# Reading an antibody interface, one mutant at a time: a monooxygenase target

Target, antibiotic biosynthesis monooxygenase from Lentihominibacter (possibly one domain of it): MTALTMLVTYKAKPGMRQTYVQQLRSSGILKKIREENGCLSYDFYFSEEDENTLLLVEQWQDADCQKIHLEQPHMKEAMAVKEQYIDQTSVVKASTL
Starting binder, an antibody Fv given as VH, then VL: VH: EVQLVESGGGLVQPGGSLRLSCAASGFTSDYDTAHWVRQAPGKGLEWVGWIRLTRGNTNYADSVKGRFTISADTSKNTAYLQMNSLRAEDTAVYYCARNRFPDSEEKPSALYLAYWGQGTLVTVSS VL: DIQMTQSPSSLSASVGDRVTITCRASQDVKDYVAWYQQKPGKAPKLLIYSADNLESGVPSRFSGSGSGTDFTLTISSLQPEDFATYYCQQVFYSPTTFGQGTKVEIK

Folding the sequences together gives this model.
């Protein structure tokens, strides 16, 4: 089994982290992502310690499903939203034991 | 080996309801997604929806959205299709299907339906 | 939704013939296409995944090719057990969609 977990840390512009997530939800982008054939989960978490930091935890059935995700037309829209609200992105691929 | 068995098909009047079951047996711990696919008499295959067994989230074809609900009882290794407000065009053989996890020696194939049940017939007629 | 159009809708062939079935996607689906075989009264059986990968246990006379919008299933030497209906499926877009089928009949 080769399910893929991605941990994406975003540093949002001051005061914008909730607005970022709300925009993904209200635009329908988040729904489209979660309905992708290979998406197991796509969940946001706000940092308690840093008001401008949020974590995205993505789970995909396999690496091809995540590759397909990045190729979806709605991801161009997602990138545009991200550019408005996010200053910094870091990505870690997680392994399950 | 994974085996899938559908049950619950039958004759129902338009506007009626029916619940299908898909019991899974064999090596089932490697699944995460259960699919329903239907085939109207003499016609092709139509995907109906899926459920992610771990999270319980679902997705549906537009033709059934709002009328059909997929659920699962992982303790019984069983997925369900609740069909409400049935129409004549819902008449079909209903298959349950599941992906397999990728073989490490081949390209990943988690998107593809490797396991199928025998199907159960639903007839919606006055 | 993405339309998958198969050609031909049906064909007649003899044992030993080379058979080619095509599938055209209405939009670019990269190589994320599967092929299934279905015999009357039976469930579909996965033959080819990701355009050109043979599923385990499928005879080597079956092969797939293509990318983007145009895909082909080939049976190099048709056998008696190959008379069936064949379906392509794209899995790149949600919802996943199937072609309308190609029936292969004995001549």
């Amino acid at each position: 089994m080769t399910a893929l977990t991605m941990l994406v840390t975003y540093k949002a512009k001051p005061g914008m982290r909730q607005t970022y997530v709300q925009q993904l939800r209200s635009s329908g982008i988040l729904k489209k992502i979660r309905e992708e054939n290979g998406c197991l989960s796509y969940d946001f978490y706000f940092s308690e310690e840093d008001e401008n930091t949020l974590l995205l935890v993505e789970q995909w059935q396999d690496a091809d499903c995540q590759k397909i995700h990045l190729e979806q037309p709605h991801m161009k829209e997602a990138m545009a939203v991200k550019e408005q609200y996010i200053d910094q992105t870091s990505v870690v691929k997680a392994s399950t034991l | 080996e994974v085996q899938l068995v559908e049950s619950g098909g039958g004759l129902v009047q338009p506007g009626g309801s029916l619940r299908l079951s898909c019991a899974a047996s064999g090596f089932t711990s490697d699944y995460d997604t259960a699919h329903w696919v239907r085939q109207a008499p003499g016609k092709g295959l139509e995907w109906v929806g899926w459920i992610r067994l771990t999270r319980g989230n679902t997705n549906y074809a537009d033709s059934v959205k709002g009328r059909f609900t997929i659920s699962a009882d992982t303790s019984k290794n069983t997925a369900y299709l609740q069909m409400n407000s049935l129409r004549a065009e819902d008449t079909a053989v209903y298959y349950c299907a599941r992906n397999r996890f990728p073989d490490s020696e081949e390209k990943p194939s988690a998107l593809y339906l490797a396991y199928w049940g025998q199907g159960t017939l639903v007839t919606v007629s006055s | 939704d993405i339309q998958m159009t198969q050609s031909p809708s049906s064909l007649s062939a003899s044992v030993g013939d080379r058979v080619t079935i095509t599938c055209r996607a209405s939009q670019d689906v990269k190589d994320y296409v599967a092929w299934y075989q279905q015999k009357p009264g039976k469930a579909p059986k996965l033959l080819i995944y990701s355009a050109d990968n043979l599923e385990s246990g499928v005879p080597s006379r079956f092969s797939g090719s293509g990318s983007g919008t145009d895909f082909t299933l080939t049976i190099s030497s048709l056998q008696p057990e190959d008379f069936a209906t064949y379906y392509c499926q794209q899995v790149f877009y949600s919802p996943t969609t199937f072609g309308q089928g190609t029936k292969v009949e004995i001549k």

Residues are numbered sequentially along each chain. Every structure and every effect on binding here is computed, not measured: each verdict reflects how favorably a structure prediction model rates the interface.

The target site combines a loop and helix end (R34 to C39), a strand (L40, S41, D43) and a helical stretch with its flanking loop (Q61 to P73). Nonpolar C65 and I68 lie among acidic D62, D64 and E71. In the starting model, VH L111 packs on target N37, C65 and I68, and VL F92 packs on I68 and E71. VH R52 hydrogen-bonds to the target backbone at E36, N37 and C39, while VH R55 forms a salt bridge with D43. This binder is the first template. A mutant replaces it only if its predicted binding is stronger.

1. What happens when the template takes VH D32E (CDR-H1), VH N57Q (CDR-H2) and VL F92M (CDR-L3) together? Predicted binding is weaker, and the template stays. M92 keeps its backbone hydrogen bond to target Q72 and its packing on E71, but loses I68. Q57 gains a side-chain hydrogen bond to the backbone of R34, and E32 makes only slight contact with Q61. One inference is that flexible methionine replaces the aromatic ring poorly, though the three mutations are not separated.

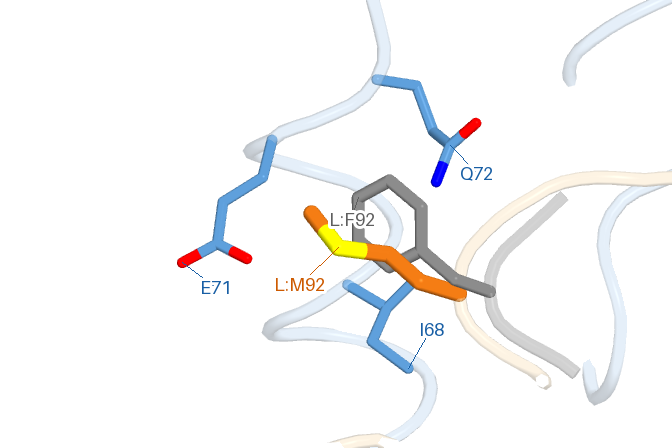
Close-up of VL F92M, with the old side chain in gray, the new one in orange and target residues I68, E71 and Q72 in blue. The close-ups each come from a single predicted structure, whose polar contacts are dashed; the text goes by what most predictions agree on, which may be fewer bonds.

2. How does the same template respond to VH N59V (CDR-H2) with VL F92L? The pair is predicted to destabilize the complex severely, so it is not kept. N59 had packed on target E35 and hydrogen-bonded to its backbone through its side chain; F92 had packed on I68 and E71. The mutant has no reliable predicted placement, so its new contacts can't be read. Valine cannot replace the side-chain hydrogen bond of N59, which may contribute.

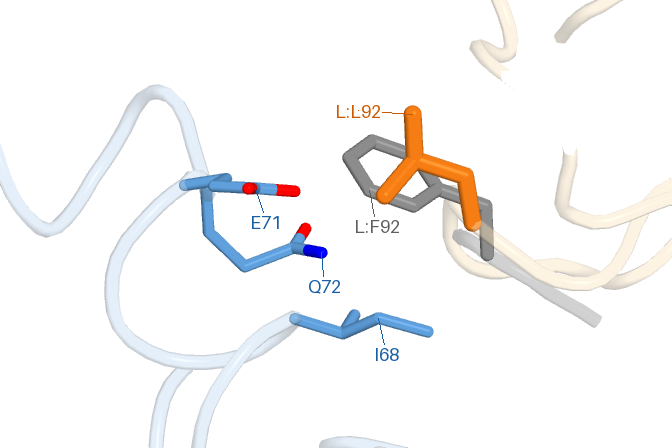
Close-up of VL F92L with target residues I68, E71 and Q72.

3. Can the template accept VH P108E and VH L111Y (both CDR-H3) plus VL S94G (CDR-L3)? The calculation strongly disfavors this mutant, and the template is unchanged. P108 had packed on target D62 and D64, L111 on N37, C65 and I68, and the S94 side chain had bonded to the backbone of E35. No trustworthy pose shows what replaces these contacts. E108 would bring negative charge toward two aspartates, a plausible but unisolated problem.

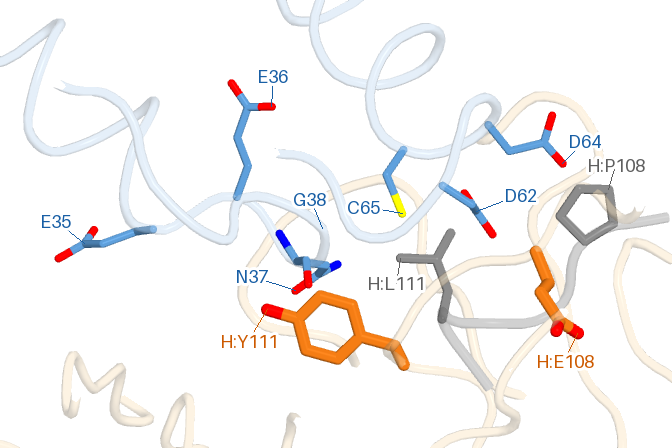
Close-up of VH L111Y and VH P108E, with the variant laid onto the earlier design's pose, near target residues E35, E36, N37, G38, D62, D64 and C65.

4. What if VH R52E (CDR-H2), VH L111Q and VL Y32I (CDR-L1) arrive together? Binding is predicted to weaken greatly, and the mutant is dropped. The template's R52 side chain reaches the backbone of E36, N37 and C39, L111 packs on N37, C65 and I68, and Y32 packs on D64 and I68. The model cannot settle the mutant on the site. Reversing the charge at 52 beside target E35 and E36 may be unfavorable, but the blame can't be divided.

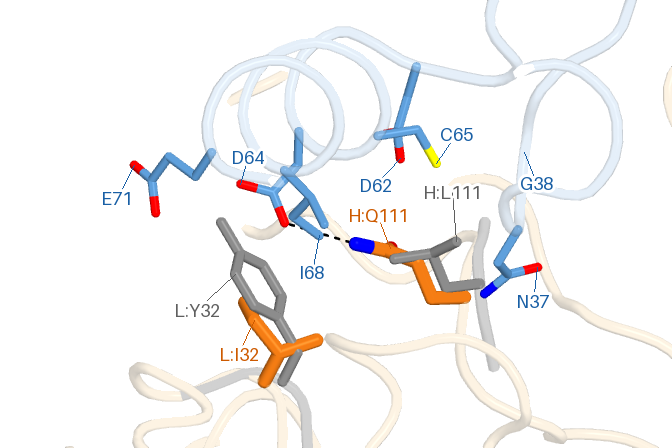
Close-up of VH L111Q and VL Y32I with target residues N37, G38, D62, D64, C65, I68 and E71.

5. Both mutations are now aromatic swaps in VL: Y32F and F92W. Does the template tolerate them? No: predicted binding is much weaker, and neither is carried forward. Y32 had packed on target D64 and I68, and F92 on I68 and E71. The predicted pose is too uncertain to show new contacts. Tryptophan's greater bulk may fit poorly at 92, but Y32F could also matter.

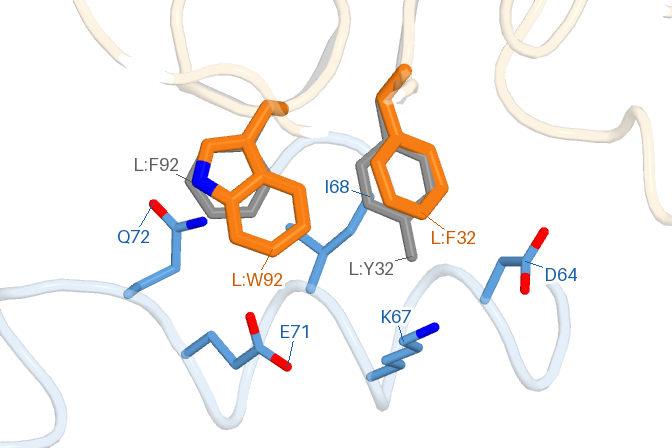
Close-up of VL F92W and VL Y32F with target residues D64, K67, I68, E71 and Q72.

6. What do the smaller, polar side chains of VH P108N and VL F92T do? They are predicted to destabilize the complex by a wide margin, leaving the template in place. P108 had packed on target D62 and D64, F92 on I68 and E71. The new arrangement is not predicted with confidence. Threonine offers much less nonpolar surface for I68 than phenylalanine, a likely but unproven part of the loss.

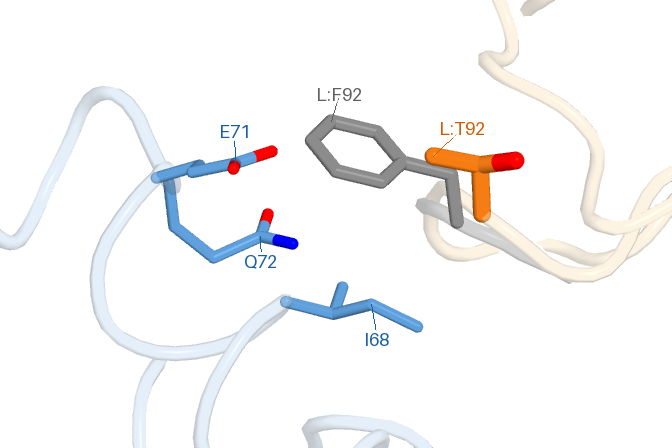
Close-up of VL F92T with target residues I68, E71 and Q72.

7. Would VH N59I and VH A110N (CDR-H3) suit the template? The calculation disfavors them heavily, and they are discarded. N59 had used its side chain to bond to the backbone of target E35; A110 had packed on Q61 and bonded to D62 through its own backbone. Again the model finds no dependable placement. Isoleucine, like valine earlier, cannot supply the hydrogen bond of N59, though A110N is an equal suspect.

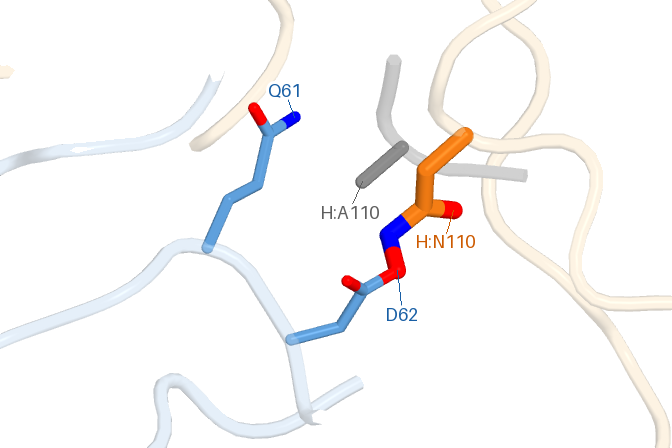
Close-up of VH A110N with target residues Q61 and D62.

8. VH R52I removes a positive charge while VL F92Y adds a hydroxyl to an aromatic ring. What is the combined effect? This mutant is predicted to stabilize the complex, and it becomes the new template. I52 gives up three hydrogen bonds to the target backbone and packs on L40 instead. Y92 still packs on I68 and keeps its backbone bond to Q72, while its side chain now hydrogen-bonds to E71. The R55 salt bridge with D43 is lost, so the gain is not uniform. Tyrosine's mix of ring and polar group plausibly suits I68 beside E71, but the credit stays shared.

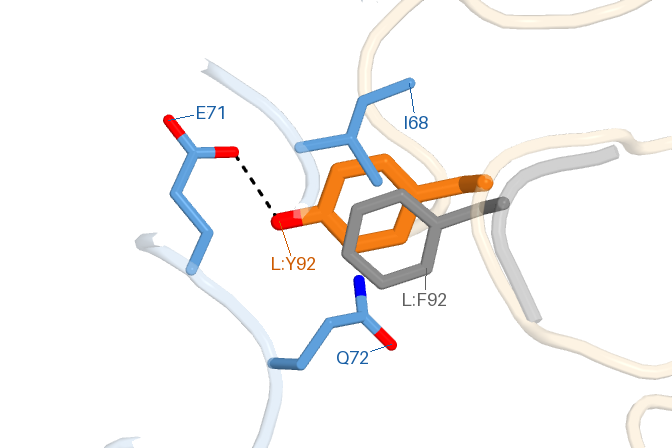
Close-up of VL F92Y with target residues I68, E71 and Q72.

9. From this new template, where do VH T33V (CDR-H1), VH L111V and VL S94P lead? To far weaker predicted binding, so the template stays. V33 packs on target Q61 but loses the hydrogen bond T33 made there. V111 keeps N37 and I68 but not C65, and P94 swaps a side-chain bond to the E35 backbone for packing on E36. Y92 also loses I68 and E71, though Y32 gains contacts with E71. Proline and valine lack the side-chain hydrogen-bonding groups they replace, which may explain part of the drop.

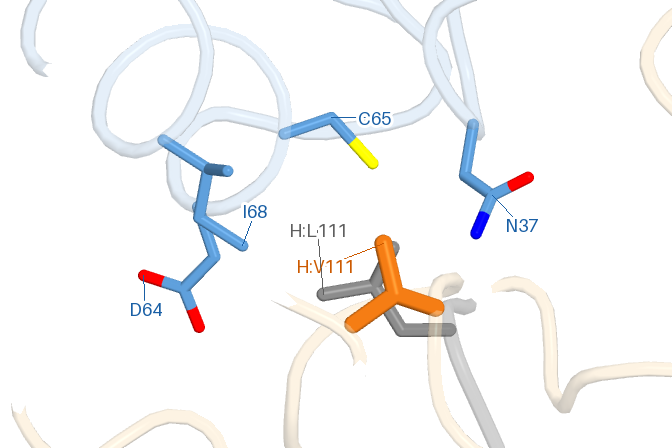
Close-up of VH L111V with target residues N37, D64, C65 and I68.

10. How does the template fare with VH N57H, VH P108R and VL Y92N? Predicted binding falls sharply, and all three are rejected. N92 keeps only the backbone bond to target Q72, losing the packing on I68 and the bond to E71. R108 has just a slight contact with D62, where P108 packed. H57 shifts its side-chain bond from the backbone of C39 to that of L40. Losing the aromatic ring at 92 is a reasonable suspect, not an isolated cause.

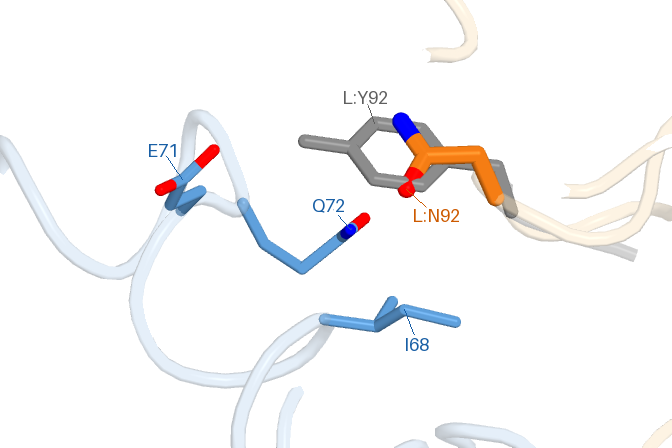
Close-up of VL Y92N with target residues I68, E71 and Q72.

11. What follows from VH N57I, VH F101K (CDR-H3) and VL V91N (CDR-L3)? The mutant is predicted to weaken binding dramatically and goes no further. In the template, the N57 side chain bonds to the backbone of target C39, F101 lightly touches M1, and the backbone of V91 bonds to N37. The mutant's position is not predicted reliably. Isoleucine cannot make N57's side-chain bond, but the other two changes may matter as much.

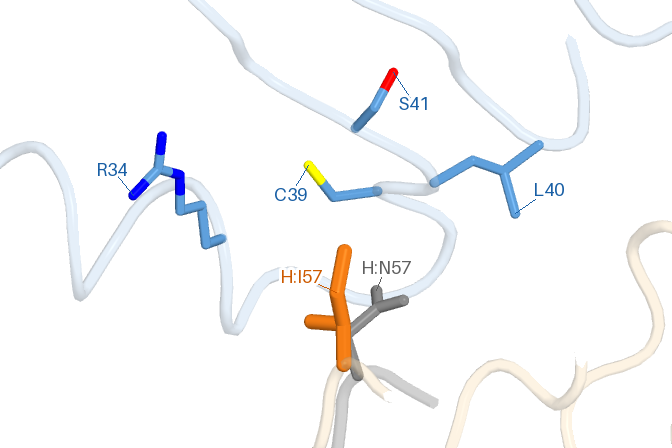
Close-up of VH N57I with target residues R34, C39, L40 and S41.

12. Do VH D32E, VH F101D and VH L111H improve the template? No; the calculation places them far below it. Yet H111 still packs on target N37, C65 and I68, and E32 touches Q61 as lightly as D32 did. D101 merely loses the weak contact of F101 with M1. These small differences do not explain so large a loss.

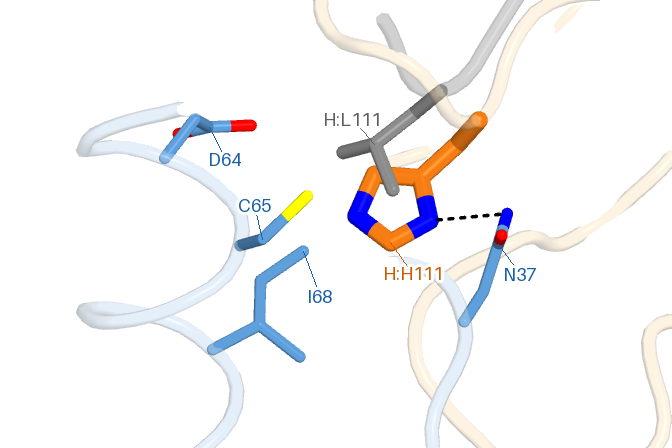
Close-up of VH L111H with target residues N37, D64, C65 and I68.

13. Could longer side chains help, as in VH A110Q with VL V91L? Predicted binding is weaker, though not drastically, and the template holds. Q110 keeps A110's packing on target Q61 and backbone bond to D62, and adds a side-chain bond to the backbone of Q61. L91 retains the backbone bond to N37, and S109 gains contacts with D62 and D64. The contacts therefore offer no explanation for the decline.

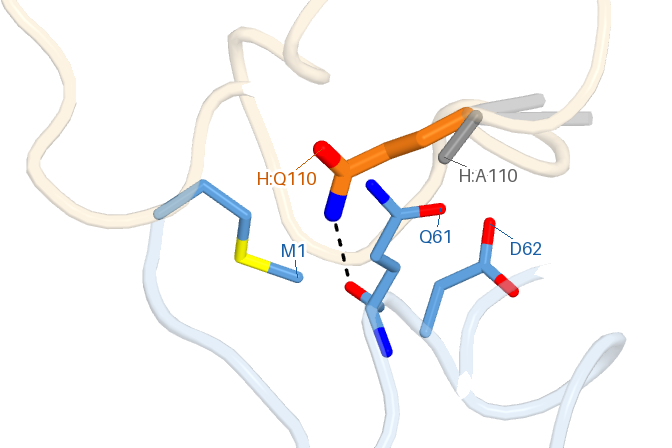
Close-up of VH A110Q with target residues M1, Q61 and D62.

14. What does the template gain or lose with VH N99Y (CDR-H3) and VL Y32I? Neither, on balance: predicted binding is essentially unchanged, so the mutant does not replace it. Y99 packs on target Q61, which N99 only grazed, while I32 keeps I68 but drops D64. Elsewhere, T33 loses its bond to Q61 and V91 gains packing on N37. Gains and losses may roughly cancel.

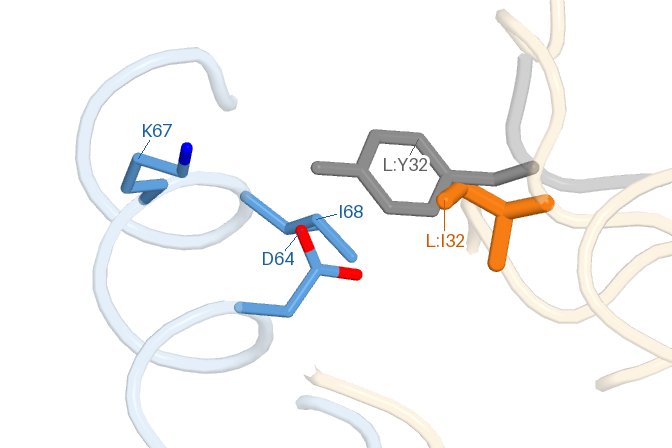
Close-up of VL Y32I with target residues D64, K67 and I68.

15. Can two CDR-H2 residues change at once, through VH W50Y and VH N57V? The pair is predicted to destabilize the complex strongly and is set aside. W50 packs on target E35 and bonds to N37; Y50 instead bonds through its side chain to the backbone of E36. V57 has only faint contact with C39 and L40, without N57's side-chain bond to the C39 backbone. Less aromatic surface at 50 and less polarity at 57 could both contribute.

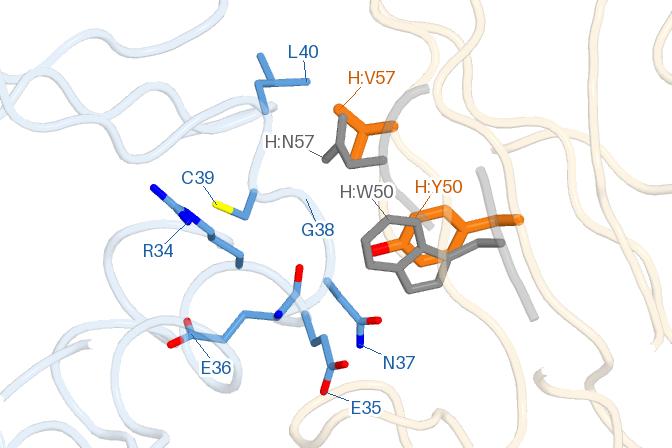
Close-up of VH W50Y and VH N57V with target residues R34, E35, E36, N37, G38, C39 and L40.

16. VH T33I makes one position nonpolar while VH I52K makes another basic. What is the result? The mutant is favored by the calculation and becomes the template. I33 trades a hydrogen bond to target Q61 for packing on G38, L40 and Q61. K52 still packs on L40 and adds side-chain bonds to the backbone of R34 and C39. The R55 salt bridge with D43 also returns. Lysine's combination of a long nonpolar chain and a polar end plausibly suits this spot, but T33I may deserve equal credit.

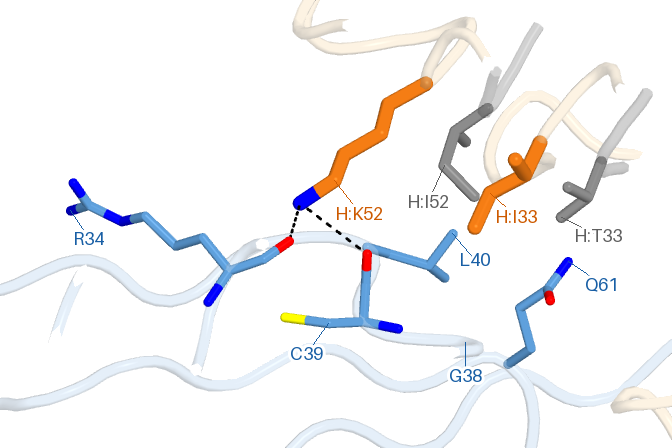
Close-up of VH I52K and VH T33I with target residues R34, G38, C39, L40 and Q61.

17. How does the updated template react to two modest changes, VH L111V and VL V91I? Predicted binding is far weaker, and it keeps its place. V111 still packs on target N37 and C65 but loses I68; I91 preserves the backbone bond to N37. Valine's smaller side chain may fill this nonpolar spot less well, although V91I cannot be cleared.

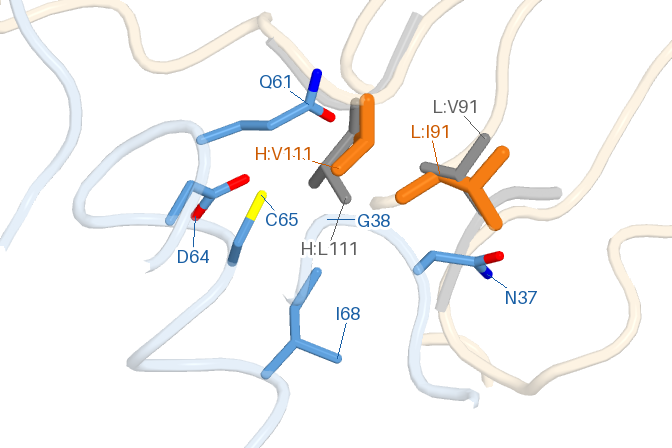
Close-up of VH L111V and VL V91I with target residues N37, G38, Q61, D64, C65 and I68.

18. What if CDR-H3 takes VH P102S, VH P108G and VH S109V together? The mutant is predicted to strengthen binding and is carried forward as the template. S102 forms a backbone-to-backbone hydrogen bond with target M1, which P102 did not contact. G108 replaces packing on D62 with a backbone bond to D64, and V109 keeps the backbone bond to D62. F101 gains packing on Q61, while R55 loses S41. Proline's backbone has less hydrogen-bonding capacity than that of other residues, so removing it may help, though polar or charged replacements at 108 came with large losses in earlier combinations.

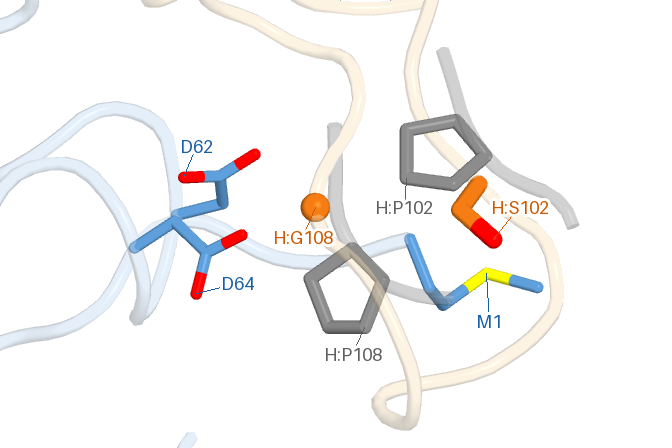
Close-up of VH P108G and VH P102S with target residues M1, D62 and D64.

This last template is the best design overall, with much stronger predicted binding than the start. It carries VH T33I, R52K, P102S, P108G and S109V, and VL F92Y.

Final binder, VH then VL: VH: EVQLVESGGGLVQPGGSLRLSCAASGFTSDYDIAHWVRQAPGKGLEWVGWIKLTRGNTNYADSVKGRFTISADTSKNTAYLQMNSLRAEDTAVYYCARNRFSDSEEKGVALYLAYWGQGTLVTVSS VL: DIQMTQSPSSLSASVGDRVTITCRASQDVKDYVAWYQQKPGKAPKLLIYSADNLESGVPSRFSGSGSGTDFTLTISSLQPEDFATYYCQQVYYSPTTFGQGTKVEIK

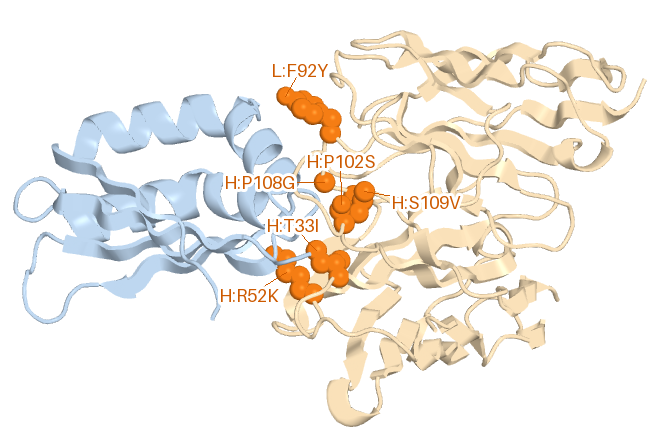
The whole final complex, with the target in pale blue, the binder in pale orange and the side chains that differ from the start as orange spheres.

What does this target want from a binder? The predictions favor a nonpolar side chain at VH 111 against N37, C65 and I68. Leucine is the safest choice there: Y, Q, H and V all came with large losses, always alongside other mutations. At VL 92, they favor an aromatic ring for I68 with a polar group for E71. Tyrosine fits that description, whereas M, L, W, T and N all appeared in weaker mutants.

Along the loop and strand, the favored pattern is lysine at VH 52, able to reach the target backbone and pack on L40, with isoleucine at VH 33 beside G38, L40 and Q61. Glutamate at 52 is best avoided near E35 and E36. VH R55 can pair with D43, while W50 and N59 pack on E35; the replacements tried at 50 and 59 accompanied large losses. VL S94 is worth keeping for its bond to the E35 backbone.

In CDR-H3, serine at 102 and glycine at 108 go with backbone hydrogen bonds to M1 and D64, and a small alanine at 110 is favored over N or Q. VL Y32 leaves more room for doubt, since isoleucine appeared both in a failed combination and in a neutral one. Because nearly every mutation was tested in company, these are preferences to test one at a time, not settled rules.